Scientist: The target is a DUF6188 family protein from Rhodococcus fascians: MTGPLRALISRSVTAVDVGCTLVLRTSGGYEILVESTLSASGSETDELEGSRYEHASNPLNFVGRVIEQARVSDDGALRLMFNDGTTLVAPADPDYEAWTISGPGGAMVVSMPGGGLAIWD

The starting nanobody, numbered sequentially along its chain, is: QVQLVESGGGLVQSGDSLRLSCTASGRPFSILDIGWYRQAPGKRRELVADIDRDDDIVYADSVKGRFTISRDNTKDTVYLQMNSLKPEDTAVYYCNAWDYSEDKDYWGKGTQVTVSS

Predicted structure:
């Protein structure tokens, strides 16, 4: 098993950028780009459907959180759990790339349309 | 439906070793990622070690070099060997199984580990 997914575990979020997409940057030089709708447990999240871009309930609230789980389900959903117990879920998109994880040395995982993964080490 | 049974907890002295076991049933073991989490009184549950279905292992920094996770697919069991135990390791230890095909978590009832100074 390779790619940057499990390398996210124990990394802290160092920056959050909210623009056309959500970008989380972590210690160790990783970047998580989300183009699909996010949801978070324990917060009053927007619907998973709707505009291509939906915000987490407080994007700056992620800085300093530590990733304790980083998982991708069989249908391509990215699920991150943080040390405060919150989770973020970025489902696959049938028509578009939904999320990307990038790391040092060109390591990358891309959620392809339909939920398959493209992986570079 | 996955059932998880933990065993191996107990009361030990600082510096001692313990071995925890987690046996899973109900779903094919080959599709499960198994992890150990712990929760001390008044603290949030935290990851200790995780071994995925392809034997890729992650440890929390606080246990690296002291704890070893391993997986025996013939017995549907994951072990946590805990060496050089410290009072800070005192917690209820929970086994977690994640079924990636259904995206569902299952949790055991937990086993108490108490490390006295």

All structures and binding effects here are computed, not measured.

The first variant gives the nanobody tyrosine in place of Asp56 in CDR2, plus arginine for Ser101 and glutamate for Asp103 in CDR3. Asp56 and Asp103 form salt bridges with target Arg6 and Arg79, while Ser101 grazes target Asp74. What happens?

Colleague: Predicted affinity decreases sharply, and no reliable binding pose emerges. Removing an acid from beside Arg6 may contribute, but the three effects can't be separated.

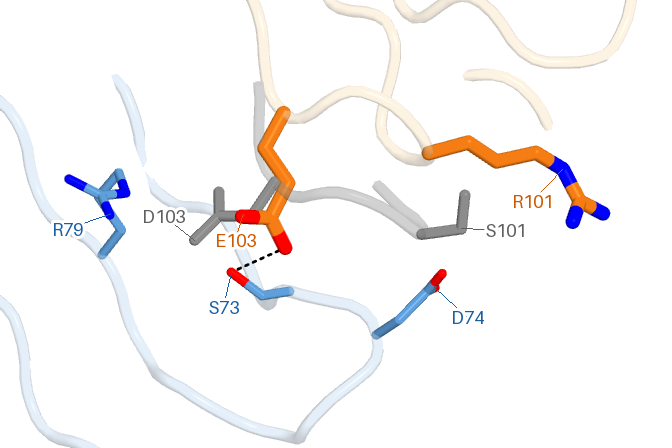
Glutamate at 103 and arginine at 101 near target Ser73, Asp74 and Arg79, with old side chains gray, new ones orange and target residues blue. These views use one predicted model apiece and draw its polar contacts as dashes; the discussion ignores those that don't recur across predictions.

Scientist: What about tyrosines in place of Asp52 and Asp105, which pair with target Arg6 and Arg71, and isoleucine for Tyr59, which skims target Ser10?

Colleague: That ranks lower. The nanobody shifts, with Tyr52 against target Met1 and Arg71, and Tyr105 hydrogen-bonding to target Gln69. The binder's Asp50 also loses Arg6, so the new ring contacts probably don't repay the lost charge pairs.

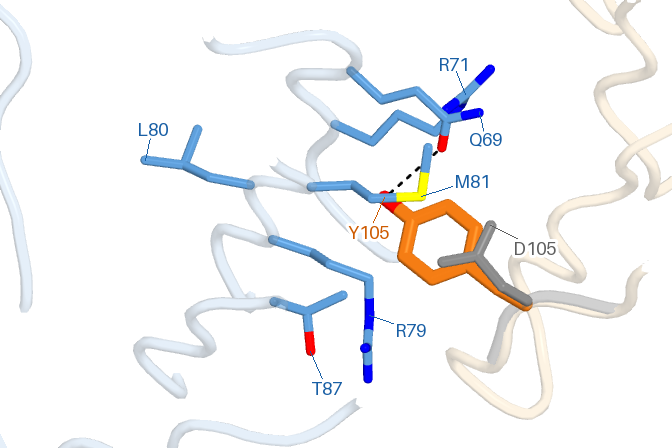
Tyrosine at 105 among target Gln69, Arg71, Arg79 and Met81, with the old binder overlaid on the new pose.

Scientist: Suppose we put leucine in place of Ile31, tyrosine for Trp98 and proline for Asp103. Ile31 in CDR1 has no steady contact, Trp98 in CDR3 covers target Arg71, Val72 and Ser73, and Asp103 touches Ser73 besides pairing with Arg79.

Colleague: Predicted affinity is essentially unchanged, so the starting sequence stays the working design. Tyr98 still lies on Arg71, and Pro103 on Ser73. The Arg79 salt bridge seems dispensable here, perhaps offset by new ones from the binder's Asp33 and Arg45.

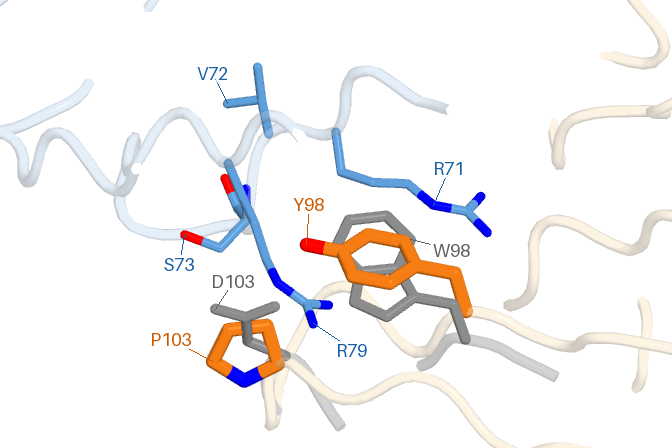
Tyrosine at 98 and proline at 103 beside target Arg71, Val72, Ser73 and Arg79.

Scientist: And glutamines in place of Asp52 and Asp103, the partners of target Arg6 and Arg79, with serine for Tyr100? That CDR3 tyrosine rests on target Asp74 and bonds with it backbone to backbone.

Colleague: The combination is computed to be strongly unfavorable, with no dependable pose. Serine could make the same backbone bond, but losing a ring and two charges together may leave too little support.

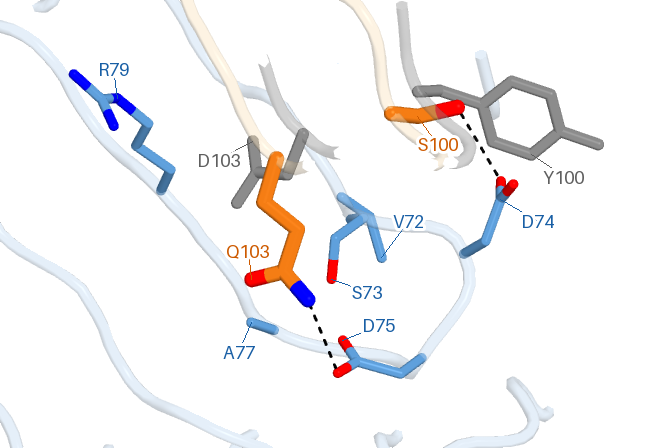
Serine at 100 and glutamine at 103 near target Ser73, Asp74 and Arg79.

Scientist: Take valines in place of Ile57 and Tyr59, which only brush target Arg6 and Ser10, and tyrosine for Trp98, over target residues 71 to 73.

Colleague: Predicted affinity increases, and this becomes the working design. Tyr98 keeps Arg71, while the valines hardly meet the target. In the framework, Tyr37 gains target Glu68 and Met81, and Arg45 pairs with Glu68. That may help, though similar changes accompanied Tyr98 earlier without a gain, so the cause is uncertain.

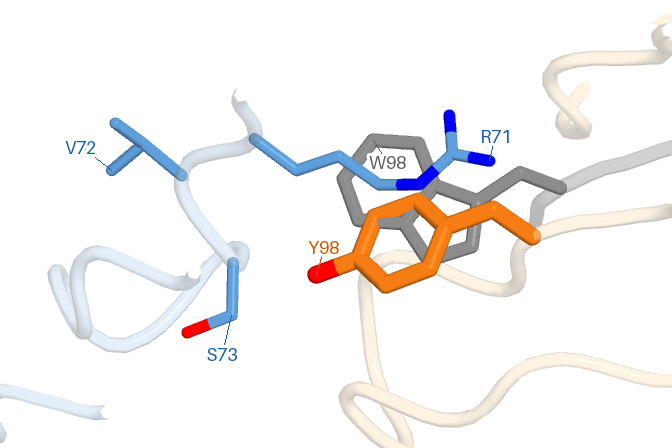
Tyrosine at 98 beside target Arg71, Val72 and Ser73.

Scientist: From there, how do aspartate in place of Tyr98, arginine for Tyr100 and glutamate for Asp105 fare? Tyr98 and Asp105 both engage target Arg71, and Tyr100 holds the backbone of target Asp74.

Colleague: They rank far lower, and the model can't place the nanobody with confidence. The new charges look complementary, but they probably can't replace the broad packing surfaces of two rings.

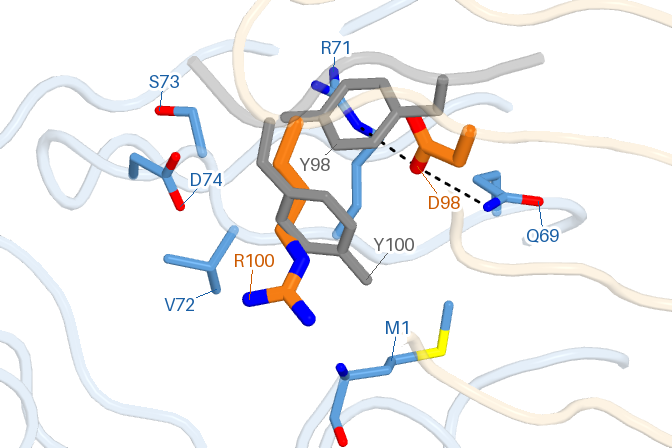
Arginine at 100 and aspartate at 98 near target Arg71, Ser73 and Asp74.

Scientist: Consider threonine in place of Asp52, leucine for Asp54 and phenylalanine for Tyr100. The old residues meet target Arg6, the Met1 backbone and the Asp74 backbone, respectively.

Colleague: Predicted affinity is much lower, without a trustworthy pose. Phenylalanine keeps the ring, so I suspect the loss of two CDR2 acids, though the missing hydroxyl could matter too.

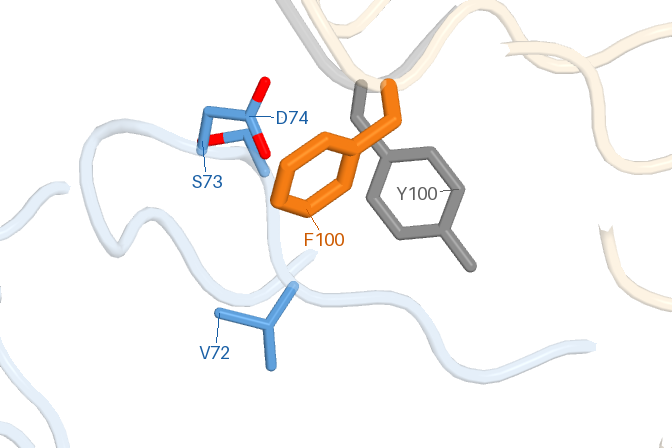
Phenylalanine at 100 near target Val72, Ser73 and Asp74, with the variant overlaid on the earlier pose.

Scientist: Asp33 in CDR1 and Asp105 both form salt bridges with target Arg71. What of glutamate in place of Asp33 and tryptophan for Asp105?

Colleague: Together they are computed to be very unfavorable. Glu33 keeps its bridge, and Trp105 spreads over target Gln69, Arg71, Arg79 and Met81. But the pose moves, and the binder's Tyr37 leaves Glu68 and Met81. As with tyrosine, a bulky ring at 105 may displace the nanobody.

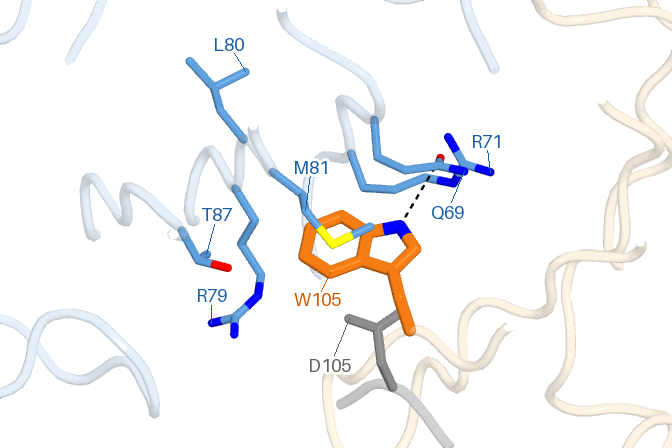
Tryptophan at 105 among target Gln69, Arg71, Arg79 and Met81.

Scientist: How about serine in place of Tyr98, proline for Tyr100 and glutamate for Asp105? That alters two contacts with target Arg71 and the residue bonded to target Asp74's backbone.

Colleague: Predicted affinity decreases steeply, and no convincing complex forms. Both rings are gone again, and proline lacks a backbone NH, which could disrupt the pairing with Asp74.

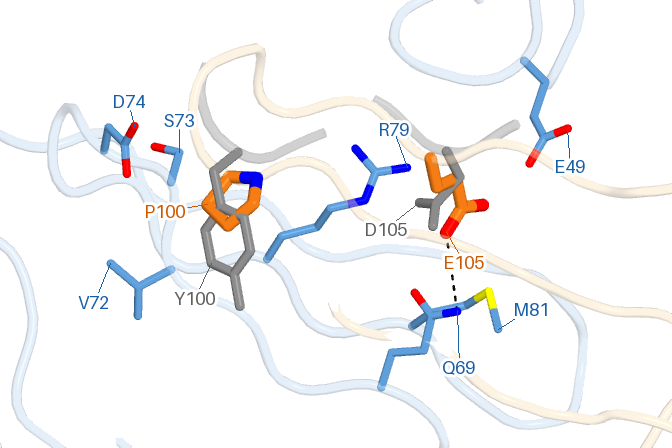
Glutamate at 105 and proline at 100 near target Gln69, Ser73, Asp74 and Arg79.

Scientist: Another variant has glutamate in place of Asp54, methionine for Tyr98 and serine for Asp103. The originals contact the target's Met1 backbone, its Arg71, and its Ser73 and Arg79, in that order.

Colleague: It ranks much lower, and its pose is unresolved. Flexible methionine may be a poor substitute for a flat ring against arginine, although either other mutation could share the cost.

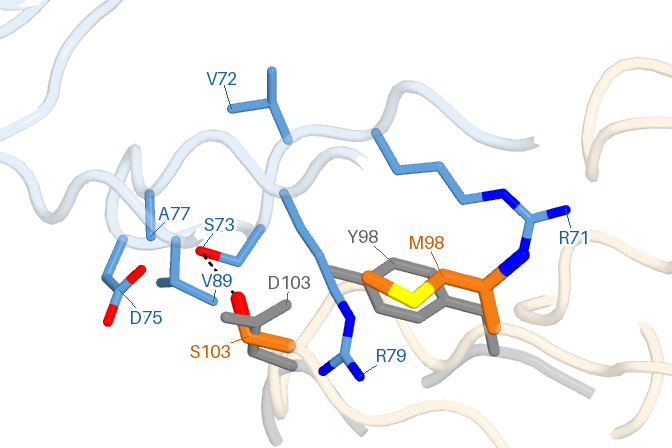
Serine at 103 and methionine at 98 near target Arg71, Ser73 and Arg79.

Scientist: What about leucine in place of Ile34, phenylalanine for Tyr98 and proline for Asp103? Ile34 in CDR1 has no steady contact, Tyr98 lies on target Arg71, and Asp103 meets target Ser73 and Arg79.

Colleague: Predicted affinity is higher, making this the working design. Phe98 touches both Arg71 and Arg79, Pro103 rests on Ser73 and Arg79, and the binder's Tyr100 gains target Val72. Arginine offers a flat end and an aliphatic stalk, so packing plausibly compensates for the lost salt bridge. Leu34 stays off the interface but could act indirectly.

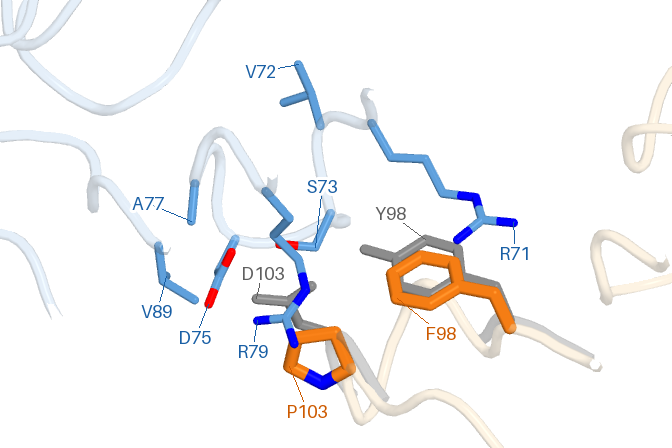
Proline at 103 and phenylalanine at 98 beside target Arg71, Ser73 and Arg79.

Scientist: Next is glutamate in place of Asp33, serine for Asp52 and lysine for Val58 in CDR2. The acids pair with target Arg71 and Arg6, and the valine touches target Ile9.

Colleague: This is computed to be highly unfavorable. The nanobody moves, Glu33 pairs with target Arg11 instead, and Ser52 and Lys58 make little or no contact. The binder's Asp50 loses both its arginines. Removing an acid and adding a base probably undermines the acidic cluster around Arg6.

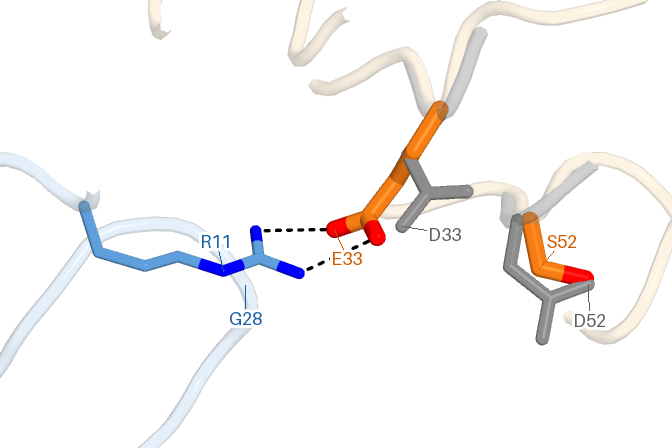
Glutamate at 33 and serine at 52 with target Arg11 and Gly28, the old binder overlaid on the new pose.

Scientist: And threonine in place of Tyr100, with glycine for Asp105? The tyrosine now covers target Arg71 and Val72 while bonding to Asp74's backbone, and the aspartate pairs with Arg71.

Colleague: Predicted affinity decreases markedly. Thr100 retains the backbone bond and adds another hydrogen bond to Asp74, but the ring's packing disappears, and Gly105 has no lasting contact. Backbone pairing apparently can't make up for those side chains.

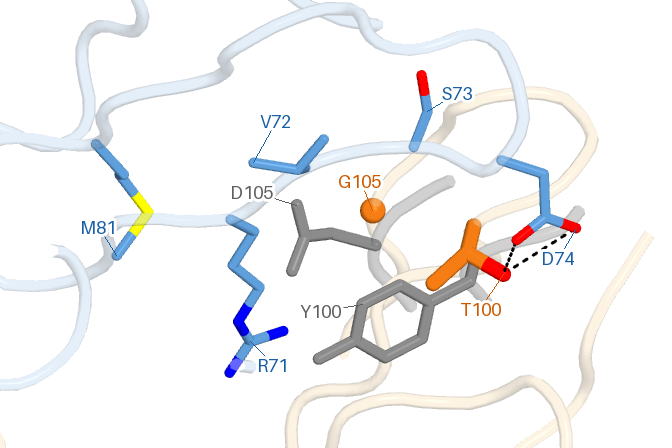
Threonine at 100 and glycine at 105 near target Arg71, Val72, Asp74 and Met81.

Scientist: Suppose glutamines go in place of Asp33 and Phe98, and methionine in place of Asp105. All three contact target Arg71, and Phe98 also reaches target Arg79.

Colleague: The variant ranks far lower and finds no credible pose. Arg71 loses two acids and a ring at once, a likely explanation.

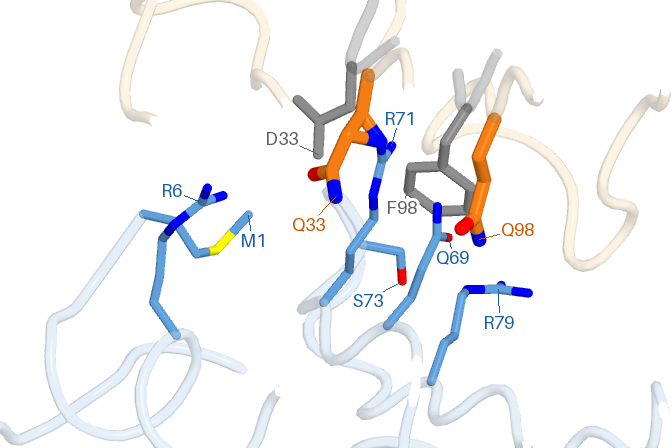
Glutamines at 98 and 33 near target Arg6, Arg71 and Arg79.

Scientist: What about restoring tyrosine in place of Val59, which has no steady contact, and using asparagine for Asp105, the partner of target Arg71?

Colleague: The pair is computed to be favorable and becomes the working design. Asn105 hydrogen-bonds to target Gln69, as does the binder's Asn96, and framework Leu47 gains target Glu68. Tyr59 stays clear of the target, though it may contribute indirectly. With Asp33 and Asp50 still serving Arg71, a small neutral amide may suit 105 better than another acid.

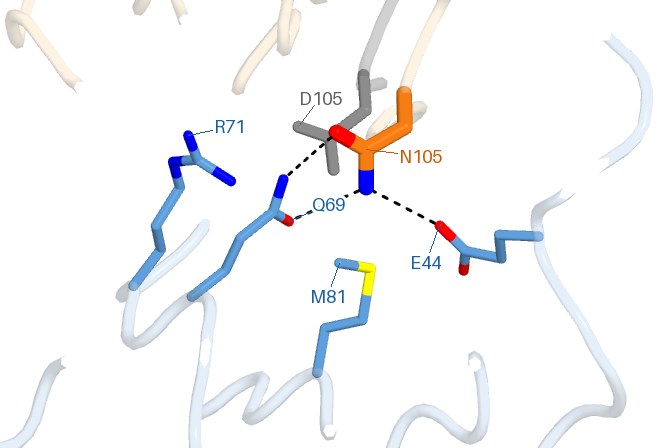
Asparagine at 105 near target Gln69, Arg71 and Met81.

Scientist: Now take tyrosine in place of Asp33, glutamate for Asp50 and arginine for Tyr100. Both acids pair with target Arg71, and Asp50 also with target Arg6. Tyr100 touches target Met1, Arg71, Val72 and Asp74.

Colleague: Predicted affinity is far lower, with no reliable placement. Removing an acid and introducing a positive charge near Arg71 probably spoils the charge match.

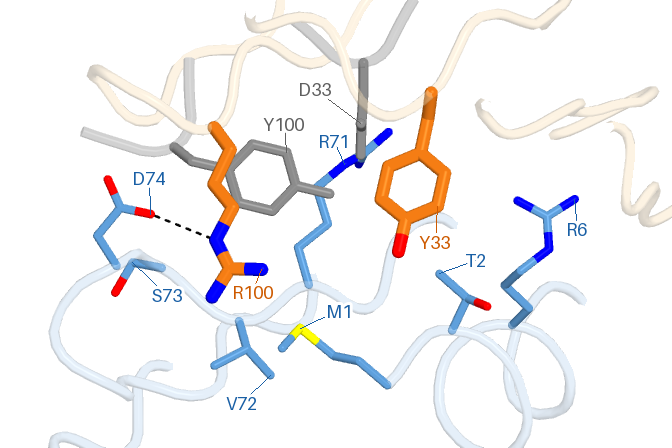
Arginine at 100 and tyrosine at 33 near target Met1, Arg6, Arg71 and Asp74.

Scientist: How about glutamine in place of Asp33, lysine for Arg53 in CDR2 and leucine for Asn105? Their partners are target Arg71, Asp74 and Gln69, respectively.

Colleague: They are computed to be strongly unfavorable, and the pose is uncertain. Lysine preserves the charge, but glutamine can't form a salt bridge and leucine's side chain can't hydrogen-bond, so those seem the likelier costs.

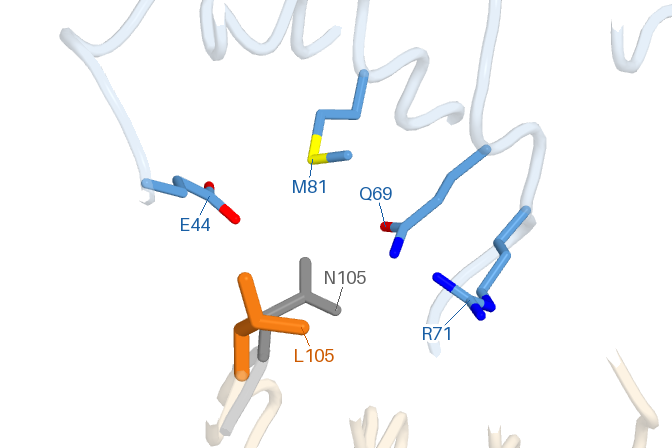
Leucine at 105 near target Gln69, Arg71 and Met81, with the variant overlaid on the earlier pose.

Scientist: And leucine in place of Asp33, lysine for Arg53 and asparagine for Phe98? Asp33 pairs with target Arg71, Arg53 with target Asp74, and Phe98 lies on Arg71 and Arg79.

Colleague: That ranks much lower. Lys53 keeps Asp74 and Asn98 bonds to Arg79, but Leu33 only grazes Arg71. The pose shifts, breaking the binder's Arg45 bridge to Glu68 and Asp50 bridge to Arg6. This suggests that holding Arg71 helps position the whole interface.

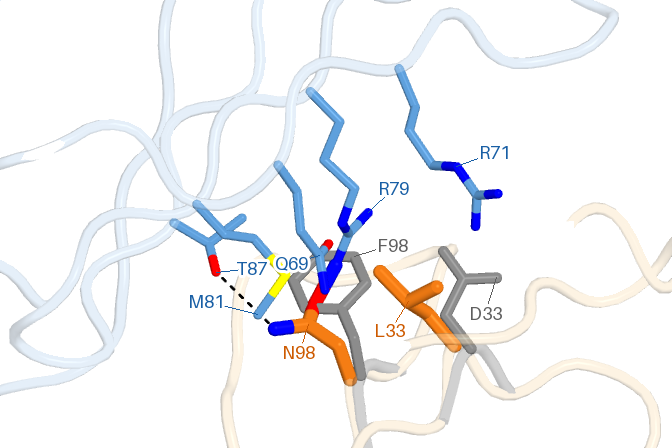
Asparagine at 98 and leucine at 33 near target Gln69, Arg71 and Arg79, with the old binder overlaid on the new pose.

Scientist: Which design comes out best?

Colleague: The working design, carrying Leu34, Val57, Phe98, Pro103 and Asn105. Its predicted affinity is far higher than the start's, and its modelled interface is confident: QVQLVESGGGLVQSGDSLRLSCTASGRPFSILDLGWYRQAPGKRRELVADIDRDDDVVYADSVKGRFTISRDNTKDTVYLQMNSLKPEDTAVYYCNAFDYSEPKNYWGKGTQVTVSS

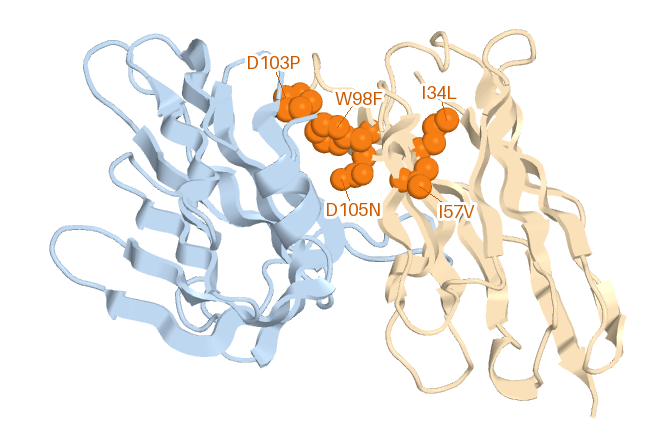
The final complex, with the target pale blue, the binder pale orange and side chains that differ from the start as orange spheres.

Scientist: So what does this target want from a binder?

Colleague: The predictions favor acids and rings around its arginines. The binder's Asp50, Asp52 and Asp56 engage target Arg6, while Asp33 and Asp50 hold Arg71. Position 98 favors an aromatic ring on Arg71, and Tyr100 combines packing with a backbone bond to Asp74, which Arg53 also grips. Proline suits 103, against Ser73 and Arg79, and asparagine suits 105, facing Gln69. Framework Tyr37, Arg45 and Leu47 secure target Glu68.

The predictions argue against removing or lengthening the acids at 33, 50, 52, 54 and 56, losing the ring at 98, replacing Tyr100, or putting bulky residues at 105. Since mutations always came in groups, each single preference remains an inference.